# Tuning a nanobody against a bacterial MaoC-like protein

The target was a bacterial MaoC-like domain-containing protein.

Target sequence: MTKPVDFEAIQIGDFIPSFVRTTHFAEWNRYAAVNDEFIPIHMDDEAGRAAGNQSGAFGMGNLRLAYLVNMLRAWIGDGGEIRSLTVKYRAMNQKGDQLSCIGEITGKEIVNGSQLVHLKVDVVSQDGQSTTPGEATVALA

Starting nanobody, numbered sequentially along the chain: QVQLVESGGGLVQPGRSLRLSCAASGYTFSDQTMAWYRQAPGKQRELVASIYNPEYIYYADSVKGRFTISRDNGKNTVYLQMNSLKPEDTAVYYCNVLGFDYWGQGTQVTVSS

All structures and binding outcomes here are computational predictions, and none comes from an assay.

## 1. Y52F + F100A

Y52F + F100A was predicted to strengthen binding and became the running best. In CDR2, F52 still packed on target V20, so that contact needed no hydroxyl. In CDR3, A100 still reached target F15. The binder's Y27 gained a hydrogen bond to the F15 backbone and its Y58 met target D127, although its D101 approached the like-charged target E104. Neither change could be credited alone.

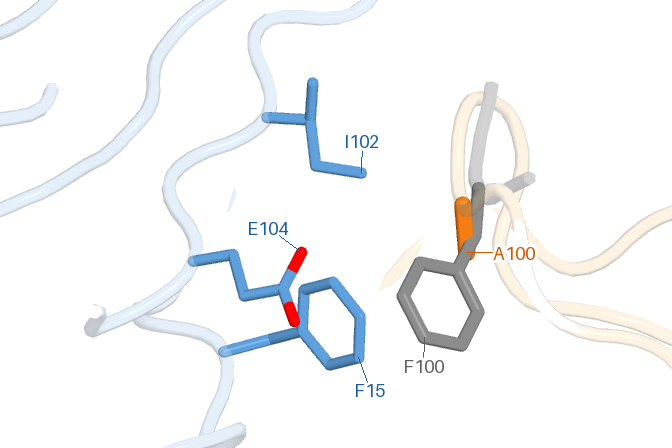
F100A is shown near target F15, I102 and E104, with the old side chain gray, the new one orange and target residues blue. Only one of the repeated predictions is pictured each time, with dashes for its possible hydrogen bonds; a bond that most other predictions lack is treated as absent in the text.

## 2. T33V + A100F

T33V + A100F was much less likely to bind, by the model. In CDR1, valine lacked the hydroxyl with which T33 had hydrogen-bonded to target S100, a plausible cause. F100 reached beyond target F15 to I102 and E104, but the binder's Y27 lost its hydrogen bond. As with every variant that fell short, both changes were dropped.

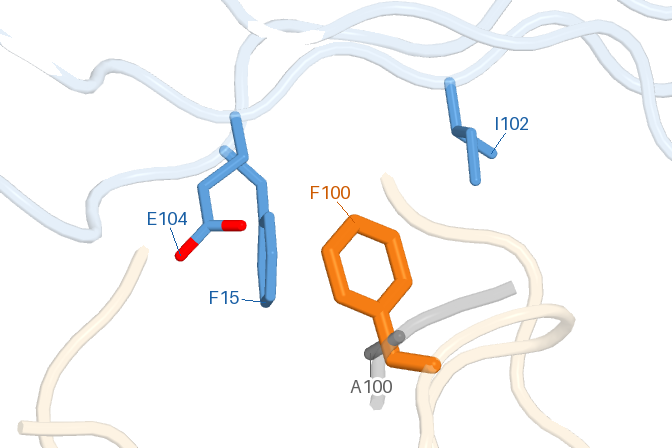
A100F is shown with target F15, I102 and E104.

## 3. Y58R + G99K

Y58R + G99K was predicted to weaken binding greatly, and the model could not place the binder reliably. Y58 in CDR2 had rested on target loop residues Q126 and D127, while G99 in CDR3 had grazed target I102 and V124. A long, charged lysine may have fitted poorly beside those hydrophobic side chains.

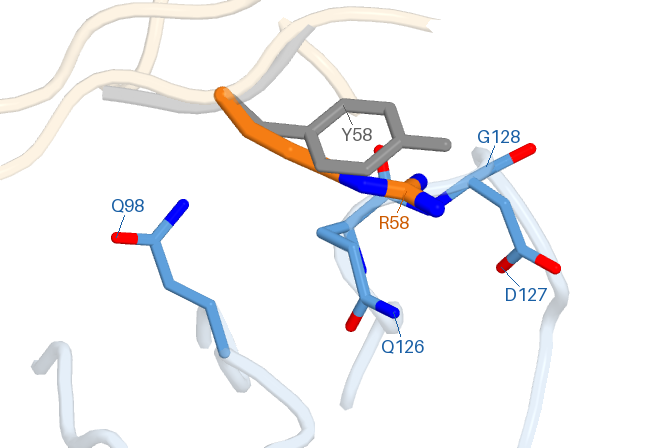
Y58R is overlaid on the earlier pose, near target Q98, Q126, D127 and G128.

## 4. S50P + L98S

With S50P + L98S, predicted binding weakened sharply and the pose became uncertain. L98 in CDR3 had packed on target V124, a hydrophobic contact that serine would replace poorly. S50 in CDR2 had only brushed target Q98 and Q126, but proline could have distorted the binder's backbone there.

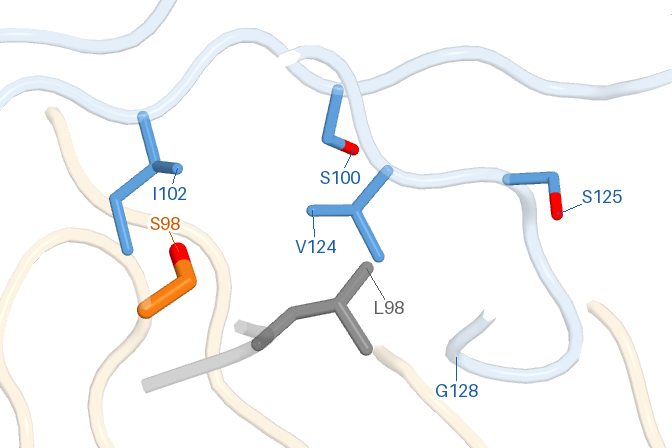
L98S is overlaid on the earlier pose, among target S100, I102, V124, S125 and G128.

## 5. D31Y + L98K

The model rated D31Y + L98K far less likely to bind and found no dependable pose. D31 in CDR1 had lain against target P17, its backbone hydrogen-bonded to that of S18. Tyrosine may have crowded this close approach, and K98 would have brought a charge toward the nonpolar target V124.

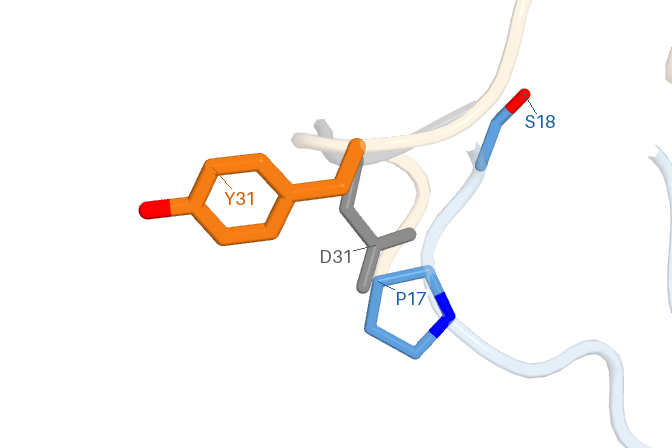
D31Y is overlaid on the earlier pose, beside target P17 and S18.

## 6. D31L + Q32N

D31L + Q32N was predicted to weaken binding severely. The binder shifted, and both new CDR1 residues merely skimmed target F15. Position 31 lost its hold on target P17 and S18, while position 32 lost its packing on F15 and its hydrogen bond to the target's I16 backbone. Asparagine, a methylene shorter than glutamine, may have lacked the reach.

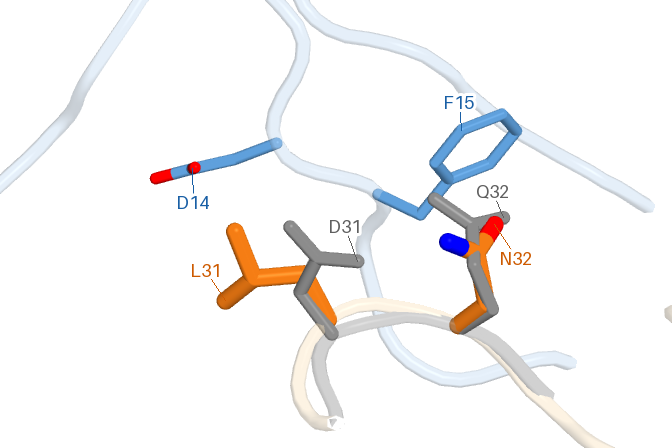
Q32N and D31L are shown near target D14 and F15, with the old binder overlaid on the new pose.

## 7. Y27R + Y58K

Y27R + Y58K was less likely to bind, by the model. Y27 in CDR1 had packed on target D14 and hydrogen-bonded to the F15 backbone, whereas arginine made only glancing contact. K58 kept target Q126 but traded D127 for Q98. Neither positive charge formed a salt bridge with the nearby aspartate, and the binder's A100 came off F15.

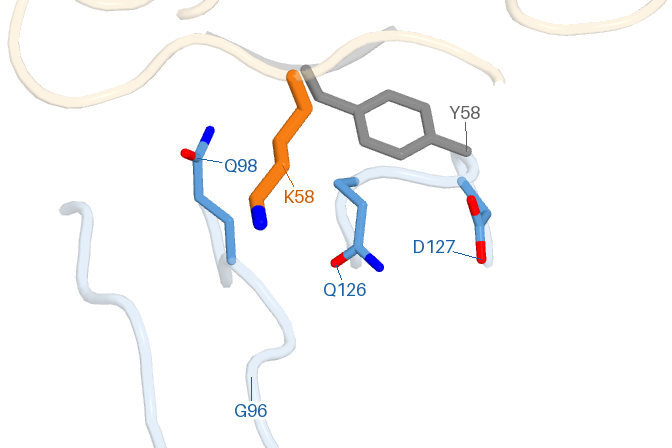
Y58K is shown with target G96, Q98, Q126 and D127.

## 8. S50Y + F52V

Predicted binding was much weaker for S50Y + F52V, which had no trustworthy pose. Within CDR2, tyrosine added bulk near target Q98 and Q126, while valine removed the ring that had covered target V20. Crowding, lost packing or both could have been responsible.

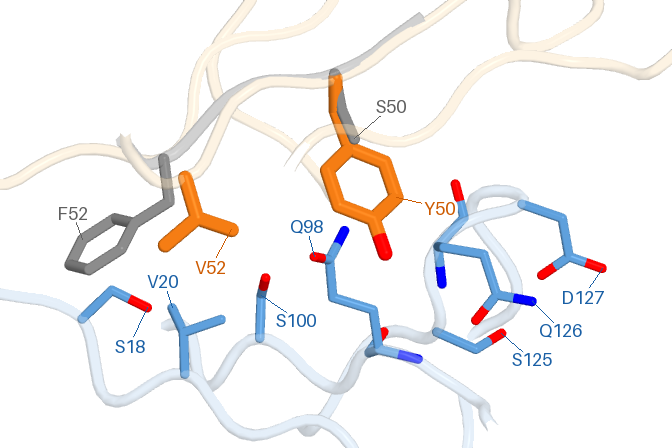
F52V and S50Y are overlaid on the earlier pose, near target S18, V20, Q98, S100 and Q126.

## 9. T33Q + Y56H

T33Q + Y56H was far less likely to bind, by the model, and its placement was unclear. T33 had hydrogen-bonded to target S100, and Y56 in CDR2 had spanned target strand residues V20, R21 and Q98. The smaller, more polar histidine may have covered that patch poorly, though glutamine's extra length was another suspect.

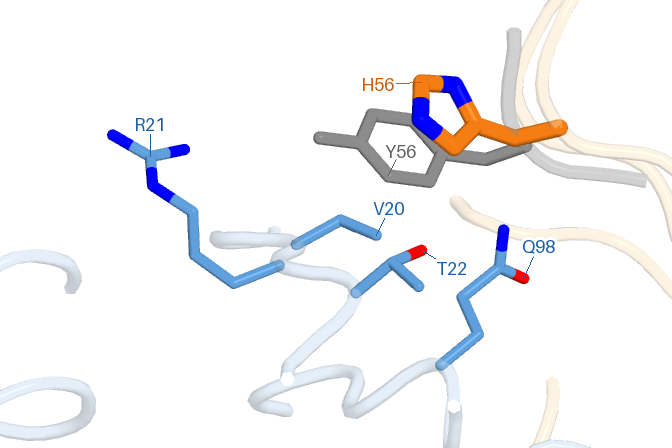
Y56H is shown with target V20, R21, T22 and Q98.

## 10. D31I + F52I

D31I + F52I was predicted to weaken binding substantially. I31 kept the contacts with target P17 and S18, and I52 still packed on target V20, so the local contacts did not explain it. Elsewhere, the binder's Y56 left target R21, its A100 left F15, and its Q32 replaced Y27 in bonding to the F15 backbone.

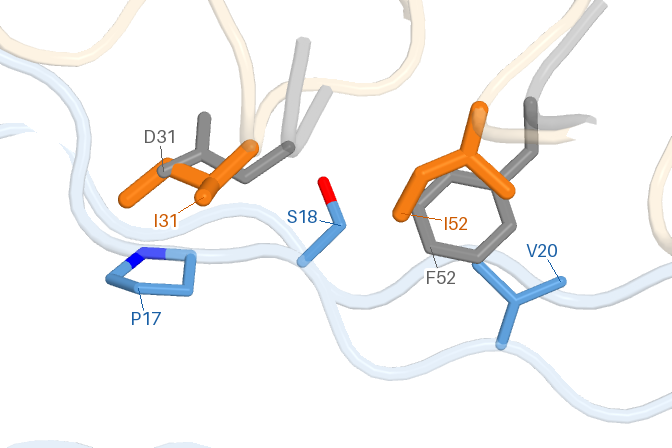
D31I and F52I are shown with target P17, S18 and V20.

## 11. D31G + A100F

D31G + A100F was predicted to strengthen binding and took over as the running best. G31 gave up packing on target P17, but kept its backbone pairing with S18 and gained further hydrogen bonding to it, as did the binder's Q32. Removing the side chain may have let CDR1 settle closer.

The restored F100 packed on target F15 and I102. The binder's L98 reached target G128, and framework Y37 bonded to the target's D127 backbone, while Y27 lost its hydrogen bond and Y58 left D127. Since A100F suited this variant, T33V looked the likelier problem in variant 2.

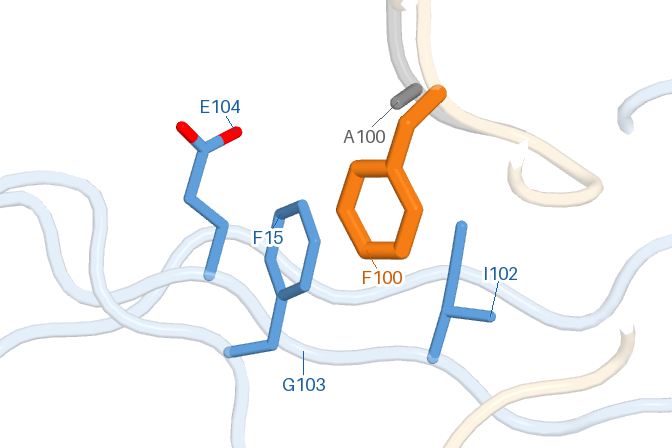
A100F is shown with target F15, I102, G103 and E104.

## 12. Y58H + L98D

Y58H + L98D was predicted to weaken binding greatly, leaving no reliable pose. Y58 had packed on target Q126, and L98 on target V124 and G128. A carboxylate in place of leucine would probably be costly to bury there, and histidine offered a smaller ring to Q126.

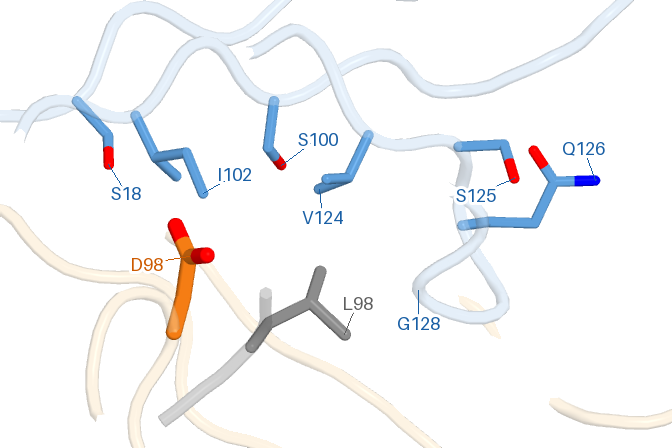
L98D is overlaid on the earlier pose, among target residues including I102, V124 and G128.

## 13. L98N + G99A

By the model, L98N + G99A was much less likely to bind. N98 packed on target I102 instead of V124 and G128, A99 only brushed those two, and the binder's Y37 lost its bond to target D127. Asparagine is near leucine in size, so polarity may have mattered, although alanine could also have constrained CDR3.

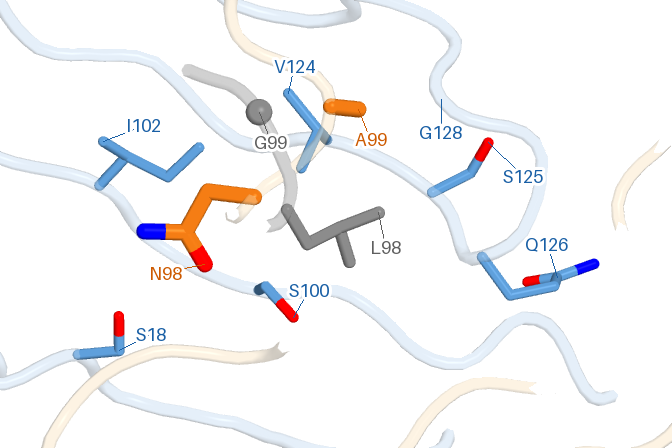
L98N and G99A are shown among target residues including I102, V124 and G128.

## 14. Y27W + Y56W

Y27W + Y56W brought a large predicted weakening of binding. W27 packed on target F15 as tyrosine had. W56 kept target V20 and R21 but exchanged Q98 for T22. The larger rings may have fitted less well, though so small a rearrangement hardly explained the drop.

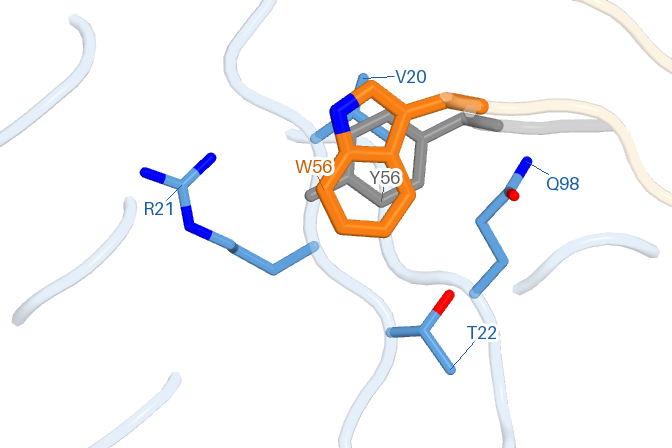
Y56W is shown with target V20, R21, T22 and Q98.

## 15. Y58D + L98G

The model judged Y58D + L98G far less likely to bind and could not settle on a pose. Glycine removed the side chain that had covered target V124 and G128. Aspartate replaced the ring on target Q126 with a negative charge, which target D127 may have repelled.

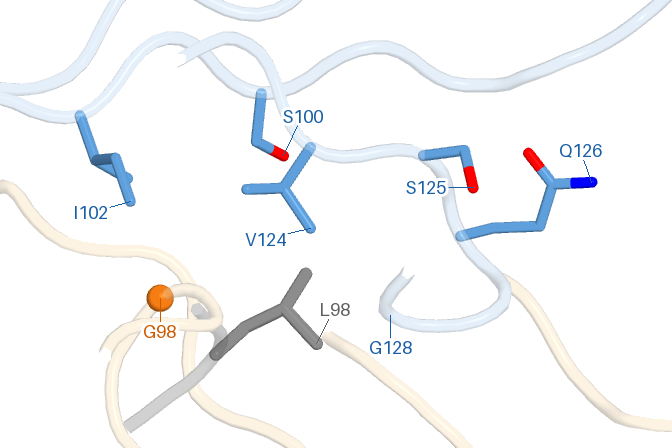
L98G is overlaid on the earlier pose, among target residues including V124, Q126 and G128.

## 16. T33Q + L98I

T33Q + L98I was predicted to weaken binding. Q33 kept a hydrogen bond to target S100 and added one to target Q98, and framework L47 moved from target D127 to Q126. I98 only grazed target V124 and its neighbors, where leucine had packed. The loss was milder than with other replacements of L98, suggesting that hydrophobicity helped but shape also counted.

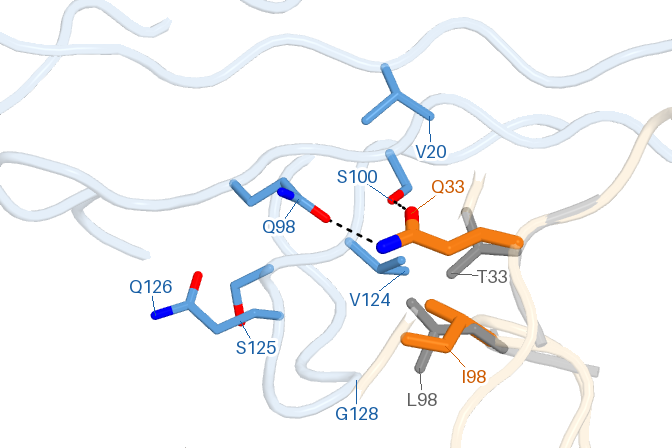
L98I and T33Q are shown among target residues including Q98, S100 and V124.

## 17. T33M + Y102R

For T33M + Y102R, predicted binding was far weaker. M33 packed on target V20 and S100 but lost threonine's hydrogen bond. In CDR3, R102 formed a salt bridge with target E104, where tyrosine had packed on F15. The binder's Y37 also lost target D127, and its F100 lost target I102. The exposed charge pair apparently could not compensate.

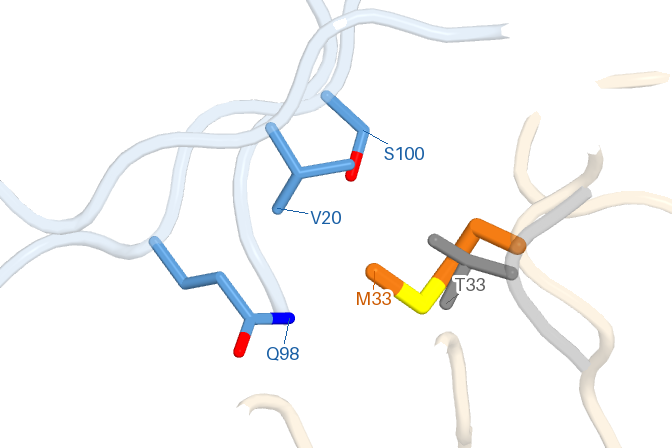
T33M is shown with target V20, Q98 and S100.

## 18. Y27W + F100M

Y27W + F100M was much less likely to bind, by the model. W27 still packed on target F15, and M100 on F15 and I102, but the hydrogen bonds from binder Q32 to target S18 and from binder Y37 to target D127 disappeared. Y27W also featured in variant 14, which made it a suspect without isolating it.

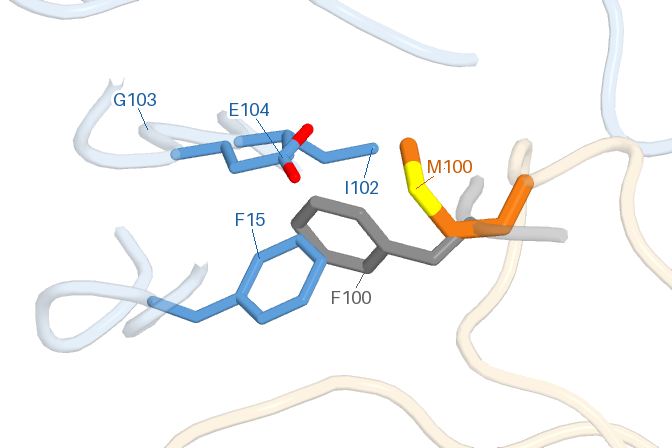
F100M is shown with target F15, I102, G103 and E104.

## The best design and what this target wants

Variant 11 was the best overall, with a confidently modelled interface and much stronger predicted binding than the start. Its net changes were D31G + Y52F, since position 100 had returned to phenylalanine.

Final sequence: QVQLVESGGGLVQPGRSLRLSCAASGYTFSGQTMAWYRQAPGKQRELVASIFNPEYIYYADSVKGRFTISRDNGKNTVYLQMNSLKPEDTAVYYCNVLGFDYWGQGTQVTVSS

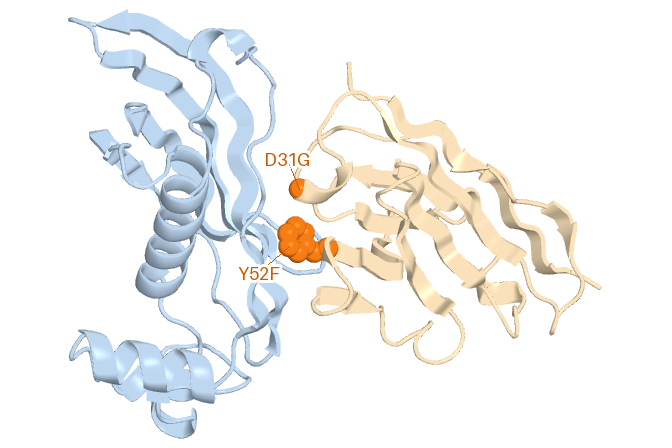
The final complex is shown with the target pale blue, the binder pale orange and side chains differing from the start as orange spheres.

Changes always came in pairs, so preferences at single positions are inferences. The predictions favored surrounding target F15 with the binder's V2, Y27, Q32, F100 and Y102, although alanine was tolerated at 100. Target V20 suited aromatic partners, F52 and Y56, while Y58 covered target Q126. At binder position 98, leucine against target V124 and G128 was preferred, with glycine beside it at 99.

For polar contacts, the predictions favored binder G31 and Q32 along the target's I16 to S18 stretch, a small hydrogen-bonding T33 facing target S100, and framework Y37 reaching the target's D127 backbone.

They disfavored variants with polar, charged or tiny residues at binder position 98, bulky ones at 31, or purely nonpolar ones at 33. The same went for replacing the tyrosines at 27, 56, 58 and 102, even with a larger ring or a charge complementary to the target.